User: The target is bacterial small ribosomal subunit protein bS16.

Target sequence: MVKIRLRRMGSKFRPVYKIVAADARAPRDGKFIEALGHYNPNSKELVLNKELVEKWLSQGAKPTDTVANLLKKQK

Starting nanobody, numbered sequentially along the chain: EVQLVESGGGLVQPGGSLRLSCAASGFDFALYVMSWVRQAPGKGLEWIGRILIWHLTDYNPSLKSLVTISRDNSKNTLYLQMNSLRAEDTATYYCAKGRNIGGGRGYGLGGLDYWGQGTTVTVSS

Structure prediction before any mutation:
Amino acid sequence: MVKIRLRRMGSKFRPVYKIVAADARAPRDGKFIEALGHYNPNSKELVLNKELVEKWLSQGAKPTDTVANLLKKQK
Amino acid sequence: EVQLVESGGGLVQPGGSLRLSCAASGFDFALYVMSWVRQAPGKGLEWIGRILIWHLTDYNPSLKSLVTISRDNSKNTLYLQMNSLRAEDTATYYCAKGRNIGGGRGYGLGGLDYWGQGTTVTVSS
Repeated sequence: MVKIRLRRMGSKFRPVYKIVAADARAPRDGKFIEALGHYNPNSKELVLNKELVEKWLSQGAKPTDTVANLLKKQK
Repeated sequence: EVQLVESGGGLVQPGGSLRLSCAASGFDFALYVMSWVRQAPGKGLEWIGRILIWHLTDYNPSLKSLVTISRDNSKNTLYLQMNSLRAEDTATYYCAKGRNIGGGRGYGLGGLDYWGQGTTVTVSS
């Protein structure tokens, strides 16, 4: 099963996240299939490739609850 | 309580155009795949198409050239634009909610858990 989830990057003190399509069995911060965007919770910057996100959703990928809430905020 | 209310139906001449609306409430509209389905008098349900959470659409191949689905997540509204209408497009048109955010690989009538009451379109001289 493919999930759309956050992958931690950056340091413990300044975490930033890549938004990725990844196999559900893979570790959160391990291998992923495709990068879909990034999110900085401190600056609130959210960048998404909407075309790729919708492509993965149309193929059955499941966003985590955290990602789903971020997707809701995009116009 | 999930509610879907279609509007915009009516009488239209052959060759004409019509835009249907579906007002949604009782759920986080922006998180769900939405579909349009129609039923001509005396016929079964015919899936028209779906739209994912923003703009990706999939259509019944036989109807693809006649219809465009769009959505406005800020207004919780789903739209169906129909062009070059013919008598065979006379039907009741339903808005339907997908069960899941992702929509999956399924096309057609599967995975739809809530339906509106429909709006009737009559294409006639």

All structures and effects on binding here are computed, not measured, and reflect how a structure prediction model judges the interface.

The first candidate is D28N, in CDR1. What does it do?

Reply: The binder's Asp28 rests against target Lys72 and forms a salt bridge with it. With asparagine there, the candidate comes out far behind in the prediction. The model finds no reliable placement for the binder, so there are no new contacts to read. The starting design may depend on that charge pair, and it remains the current lead.

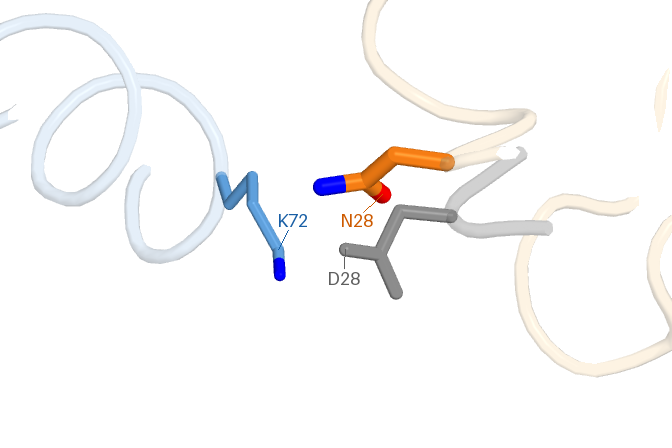
The D28N swap is shown with the old side chain in gray, the new one in orange and target Lys72 in blue. In every panel, a dashed line is a polar contact in that particular model; the description keeps to bonds found in a majority of the models.

User: What about H55G with L56S, in CDR2?

Reply: His55 touches target Lys50, Leu56 lies against target Glu54, and both hydrogen-bond to Glu54 through their backbones. This pair is inferior by the score. Gly55 and Ser56 still bond to Glu54, but the side-chain packing goes, as does the bond from the binder's Ile53 backbone to Glu54. New contacts with target Leu57 and Leu71 apparently fail to compensate, though neither swap can be blamed alone.

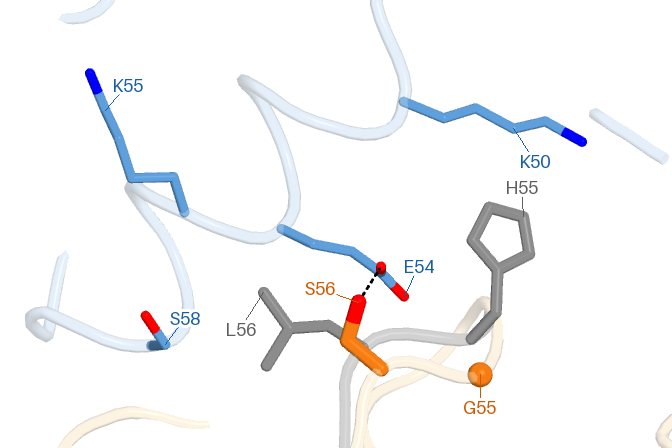
H55G and L56S appear beside target Lys50, Glu54, Lys55 and Ser58.

User: How does L31G with L56R fare?

Reply: Leu31 in CDR1 leans on target Lys72, while Leu56 meets target Glu54. The candidate comes out ahead in the prediction and becomes the current lead, carrying both swaps forward. Gly31 only grazes Lys72, and the binder's Ile101 shifts from target Pro63 to Ala68 and Lys72. Arg56 keeps the Glu54 contacts and adds packing and a hydrogen bond with target Ser58. A long, positive side chain plausibly suits this polar helix surface, but its contribution is not isolated.

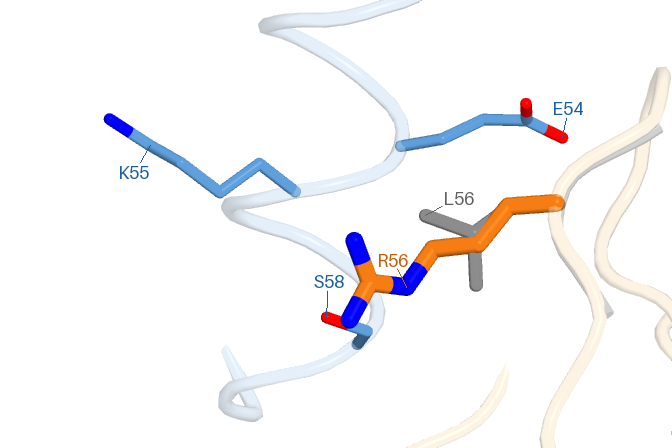
L56R is shown with target Glu54, Lys55 and Ser58.

User: And I101E, in CDR3?

Reply: Ile101 now sits against target Ala68 and Lys72. Glutamate comes out level with the current lead and is not kept. It forms a salt bridge with Lys72 but leaves Ala68, so the charge pair may simply offset the lost nonpolar contact.

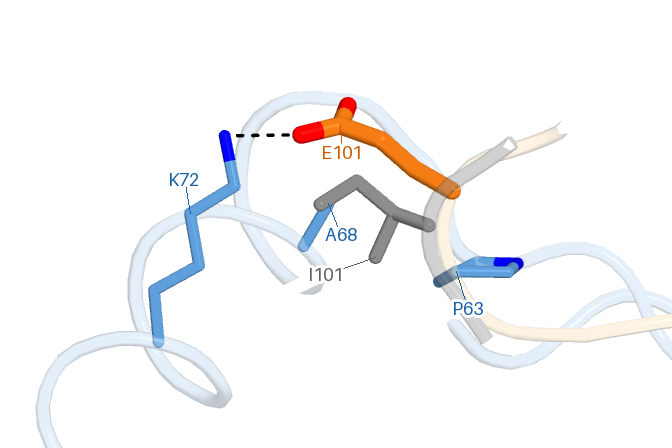
I101E is drawn near target Pro63, Ala68 and Lys72.

User: What happens with W54R, in CDR2?

Reply: Trp54 spreads across target Leu48, Lys50, Val53, Glu54, Leu71 and Gln74, and its backbone bonds to Glu54. By the score, arginine is far inferior. No dependable binding arrangement emerges. A flexible, charged side chain is probably a poor substitute for a broad ring among those leucines and valine, especially beside the positive Lys50.

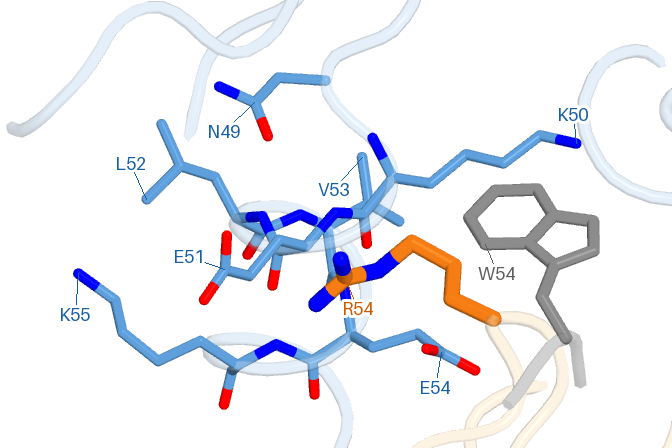
The W54R variant is laid onto the earlier design's pose, alongside target residues Asn49 through Lys55.

User: Next door, what does I53L do?

Reply: Ile53 nestles against target Leu57 and Leu71, with a backbone hydrogen bond to Glu54. The prediction is about even, so the current lead stands. Leucine preserves all of these contacts, as might be expected from a nonpolar side chain of the same size. The salt bridge from binder Asp28 to target Lys72 disappears without evident cost, suggesting that this lead can do without it.

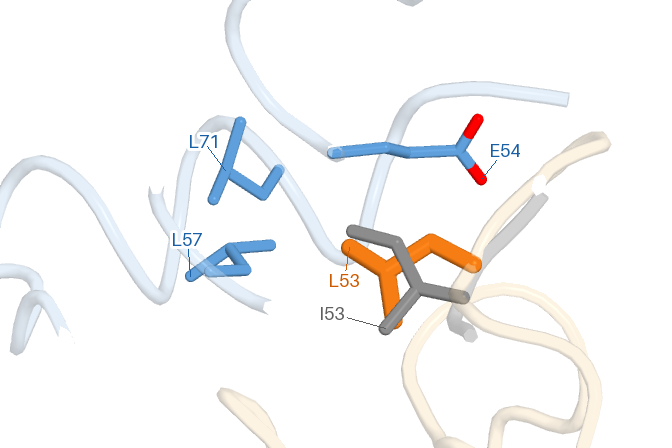
I53L appears with target Glu54, Leu57 and Leu71.

User: How about W54F?

Reply: Trp54 covers the target patch around Leu48, Val53 and Leu71. Phenylalanine roughly ties by the score, and tryptophan stays. Phe54 holds most of the patch, giving up Val53 and reaching Lys75. Elsewhere, binder Asp28 switches its salt bridge from target Lys72 to Lys75, and binder Ile53 leaves target Leu57. A smaller aromatic ring seems sufficient here.

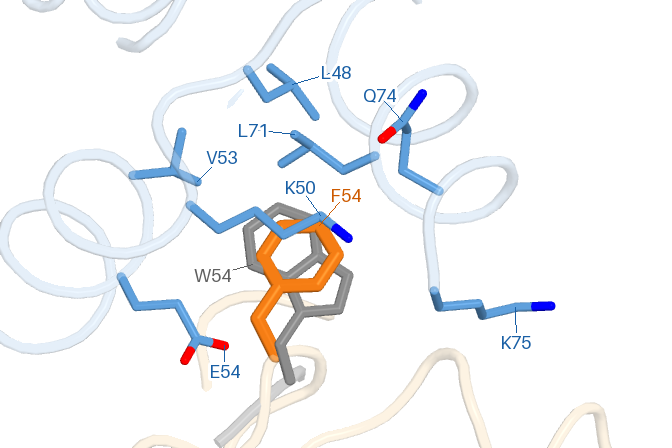
W54F is shown among target Leu48, Lys50, Val53, Glu54, Leu71, Gln74 and Lys75.

User: And W54L?

Reply: This replaces the same tryptophan, whose ring spans target Leu48 and Leu71. The candidate comes out far behind in the prediction. Leu54 still touches target Lys50, Val53, Glu54 and Gln74 but reaches neither leucine, and the binder's Ile53 loses its backbone bond to Glu54. Since phenylalanine reaches both leucines, the likely requirement is a broad aromatic surface, beyond simple hydrophobicity.

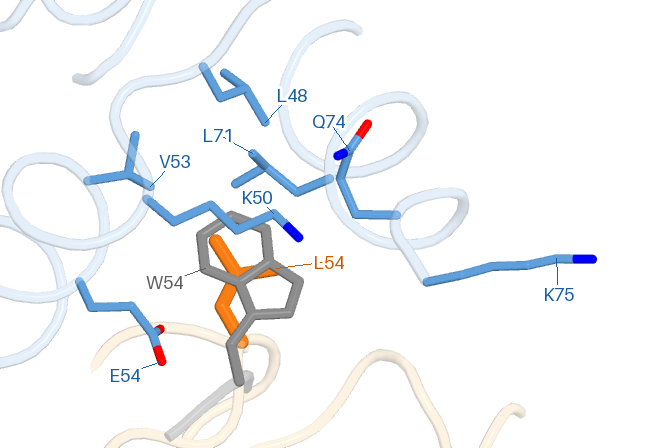
W54L is drawn with target residues including Leu48, Val53, Glu54 and Leu71.

User: What does H55K change?

Reply: In the current lead, His55 engages the target only through a backbone hydrogen bond to Glu54. The score is essentially unchanged, and the swap is not adopted. Lys55 makes the same bond and adds nothing, which fits a contact that uses the main chain.

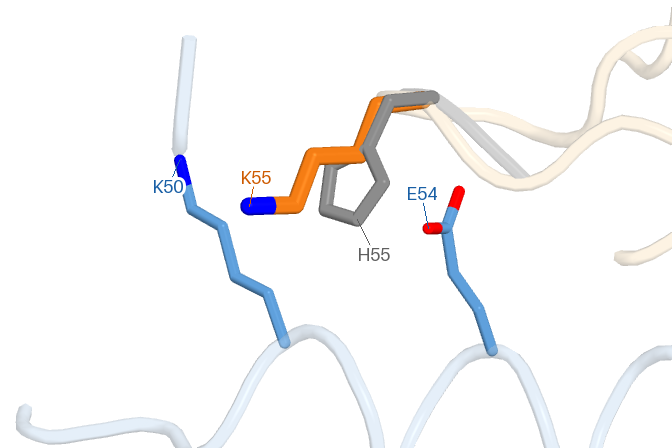
H55K appears beside target Lys50 and Glu54.

User: What about L52R, also in CDR2?

Reply: Leu52 lies along a target helix, against Glu54, Leu57 and Ser58. Arginine proves far inferior by the score. It gains a salt bridge with Glu54 but gives up that packing, and the backbones of binder Ile53 and Trp54 both lose their bonds to Glu54. Arg52 may compete with its own loop for the glutamate, so an attractive charge pair can cost more than it brings.

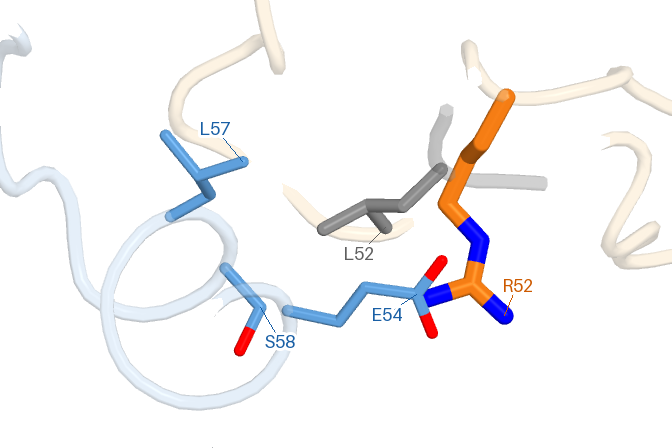
L52R is shown with target Glu54, Leu57 and Ser58.

User: Back in CDR1, how does A30D do?

Reply: Ala30 makes only glancing contact with target Lys72. In the prediction, this candidate comes out behind. Asp30 forms a salt bridge with target Lys75, while binder Asp28 parts from Lys72 and binder Ile53 from target Leu57. Those same losses are tolerated with W54F, so the contacts do not fully explain the result.

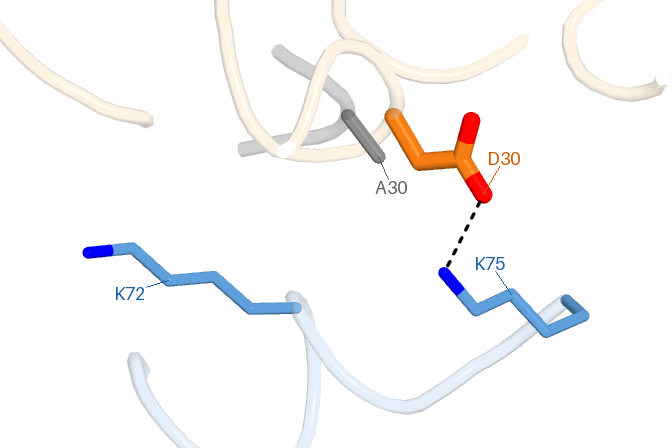
A30D is drawn near target Lys72 and Lys75.

User: What if W54L is combined with R56Y?

Reply: Trp54 occupies the target's Leu48 and Leu71 patch, and Arg56 touches and hydrogen-bonds to target Glu54 and Ser58. Together the swaps are far inferior by the score, and the model cannot settle on how the binder sits. W54L is already damaging alone and could account for the drop, leaving the effect of tyrosine unclear.

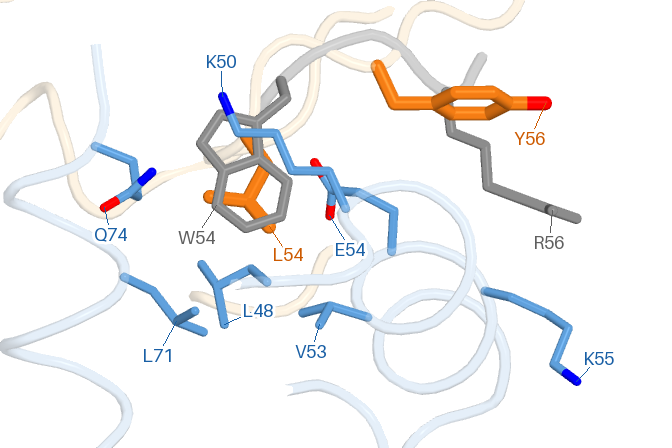
W54L and R56Y appear with target residues including Leu48, Glu54, Lys55 and Leu71.

User: And H55R?

Reply: His55 offers just its backbone bond to target Glu54. Arginine comes out neither ahead nor behind, so histidine stays. The bond persists, although binder Ile101 slips off target Lys72. As with lysine, the positive side chain seems to find no useful partner.

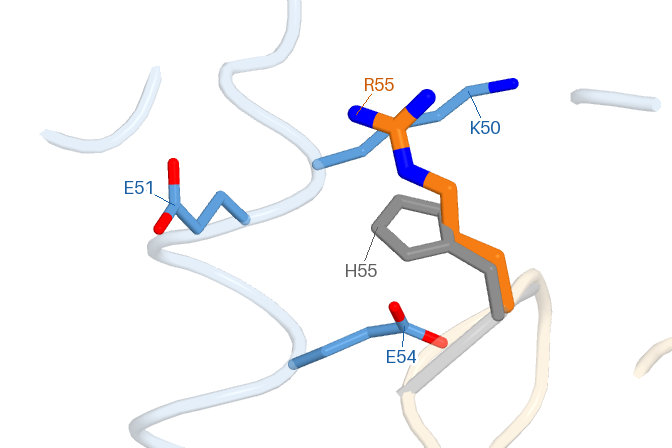
H55R is shown beside target Lys50, Glu51 and Glu54.

User: How does L52G with W54L turn out?

Reply: Leu52 rests on target Glu54, Leu57 and Ser58, while Trp54 covers the neighboring nonpolar patch. The prediction puts this candidate far behind. Gly52 hardly reaches Glu54, and Leu54 misses target Leu48. The binder's Arg56 also lets go of Ser58, and its Ile53 loses the bond to Glu54. Shrinking both side chains probably leaves the loop poorly seated, though glycine's share is uncertain.

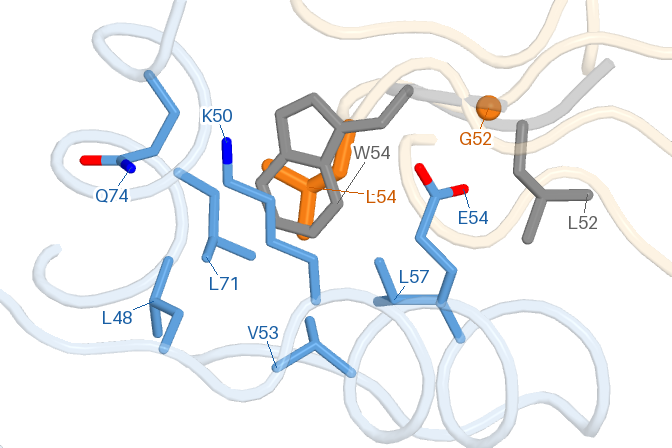
L52G and W54L are drawn with target residues including Leu48, Glu54, Leu57 and Leu71.

User: What does I53K do?

Reply: Ile53 has nonpolar contacts with target Leu57 and Leu71, plus its backbone bond to Glu54. Lysine is superior by the score, making this the current lead. Lys53 keeps the backbone bond and trades the packing for hydrogen bonds to the backbone of target Lys72 and Gln74. Binder Trp54 gains a bond to the backbone of target Lys75, binder Arg56 reaches target Lys55, and binder Ile101 meets target Leu71. Meanwhile, binder Asp28 and Leu52 leave target Lys72 and Ser58, respectively. Lysine's length probably lets its amine reach exposed carbonyl oxygens at the end of a target helix, an interaction that neither isoleucine nor leucine can offer.

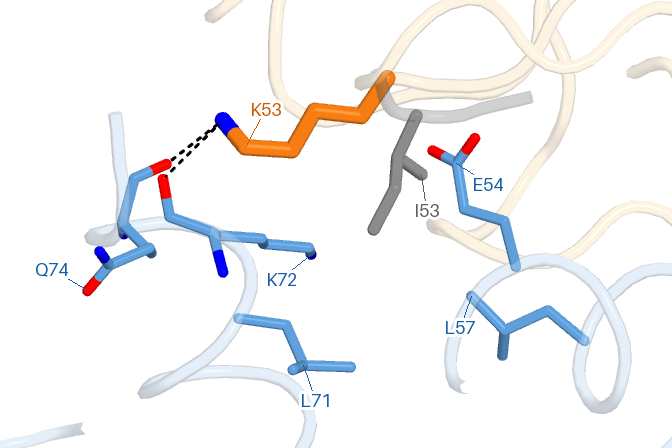
I53K appears with target Glu54, Leu57, Leu71, Lys72 and Gln74.

User: From there, what about L52G with H55G?

Reply: Leu52 now contacts target Glu54 and Leu57, whereas His55 merely brushes Glu54. This pair comes out far behind in the prediction. Gly55 makes a backbone bond to Glu54, but Gly52 is left almost out of contact. Lost leucine packing is a likely cause, and the glycines may also loosen the loop; the two swaps cannot be separated here.

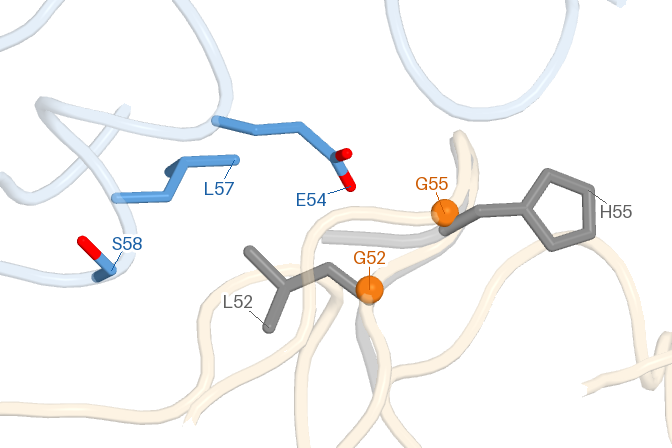
L52G and H55G are shown with target Glu54, Leu57 and Ser58.

User: And W54L with R56L?

Reply: Trp54 covers its usual patch and bonds to the backbone of target Lys75, while Arg56 runs along target Glu54, Lys55 and Ser58. By the score the candidate is far inferior, and its placement is too uncertain to describe. Leucine side chains cannot supply the hydrogen bonds of either original, although losing the aromatic ring may be explanation enough.

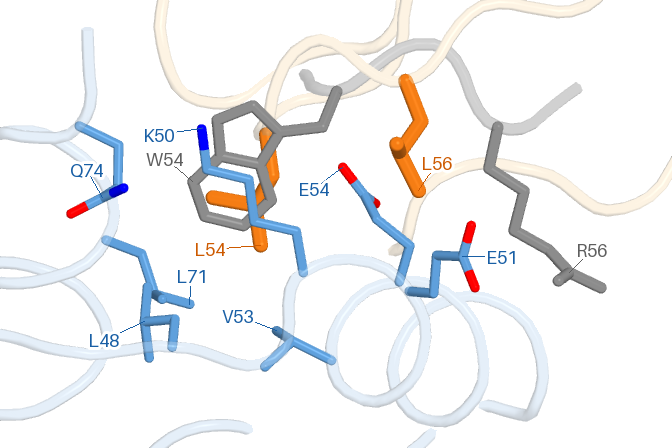
W54L and R56L are drawn with target residues including Leu48, Lys50, Glu54 and Leu71.

User: Which design is best overall?

Reply: The one carrying L31G, I53K and L56R comes out far ahead of the start in the prediction, with a confidently modelled interface.

Its sequence is: EVQLVESGGGLVQPGGSLRLSCAASGFDFAGYVMSWVRQAPGKGLEWIGRILKWHRTDYNPSLKSLVTISRDNSKNTLYLQMNSLRAEDTATYYCAKGRNIGGGRGYGLGGLDYWGQGTTVTVSS

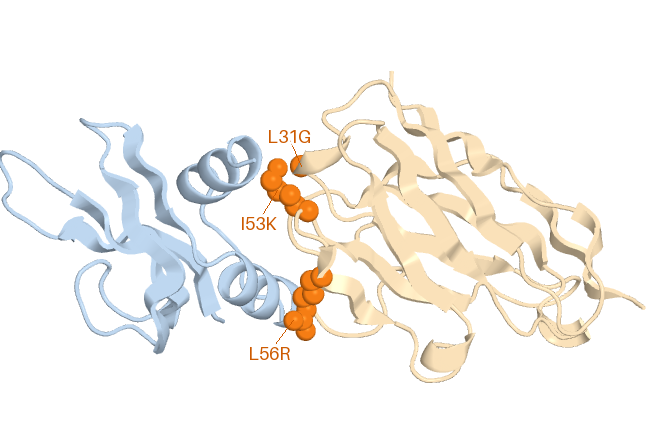
The whole final complex shows the target in pale blue, the binder in pale orange and the side chains that differ from the start as orange spheres.

User: What does this target want from a binder?

Reply: The predictions favor an interface carried by CDR2, with the backbones of binder residues 53, 54 and 56 hydrogen-bonded to target Glu54. Position 54 calls for an aromatic ring, tryptophan or phenylalanine, that spans target Leu48 and Leu71. Leucine suits position 52, against target Glu54 and Leu57, and lysine at 53 reaches the backbone of target Lys72 and Gln74. Arginine at 56 fits along target Glu54, Lys55 and Ser58, though its predicted benefit appears only together with binder Gly31. Around this core, binder Arg50 bonds to the backbone of target Ser58, and binder Ile101 rests on target Leu71 and Lys72.

There seems to be room for lysine or arginine at binder position 55 and for glutamate at 101. The predictions disfavor leucine or arginine at 54, arginine at 52, aspartate at 30 and the paired swaps that put glycine into CDR2. They also disfavor asparagine at 28 in the starting design, even though the best design no longer uses that position's salt bridge. Above all, they favor adding polar contacts only where the aromatic packing and the backbone bonds to target Glu54 stay intact.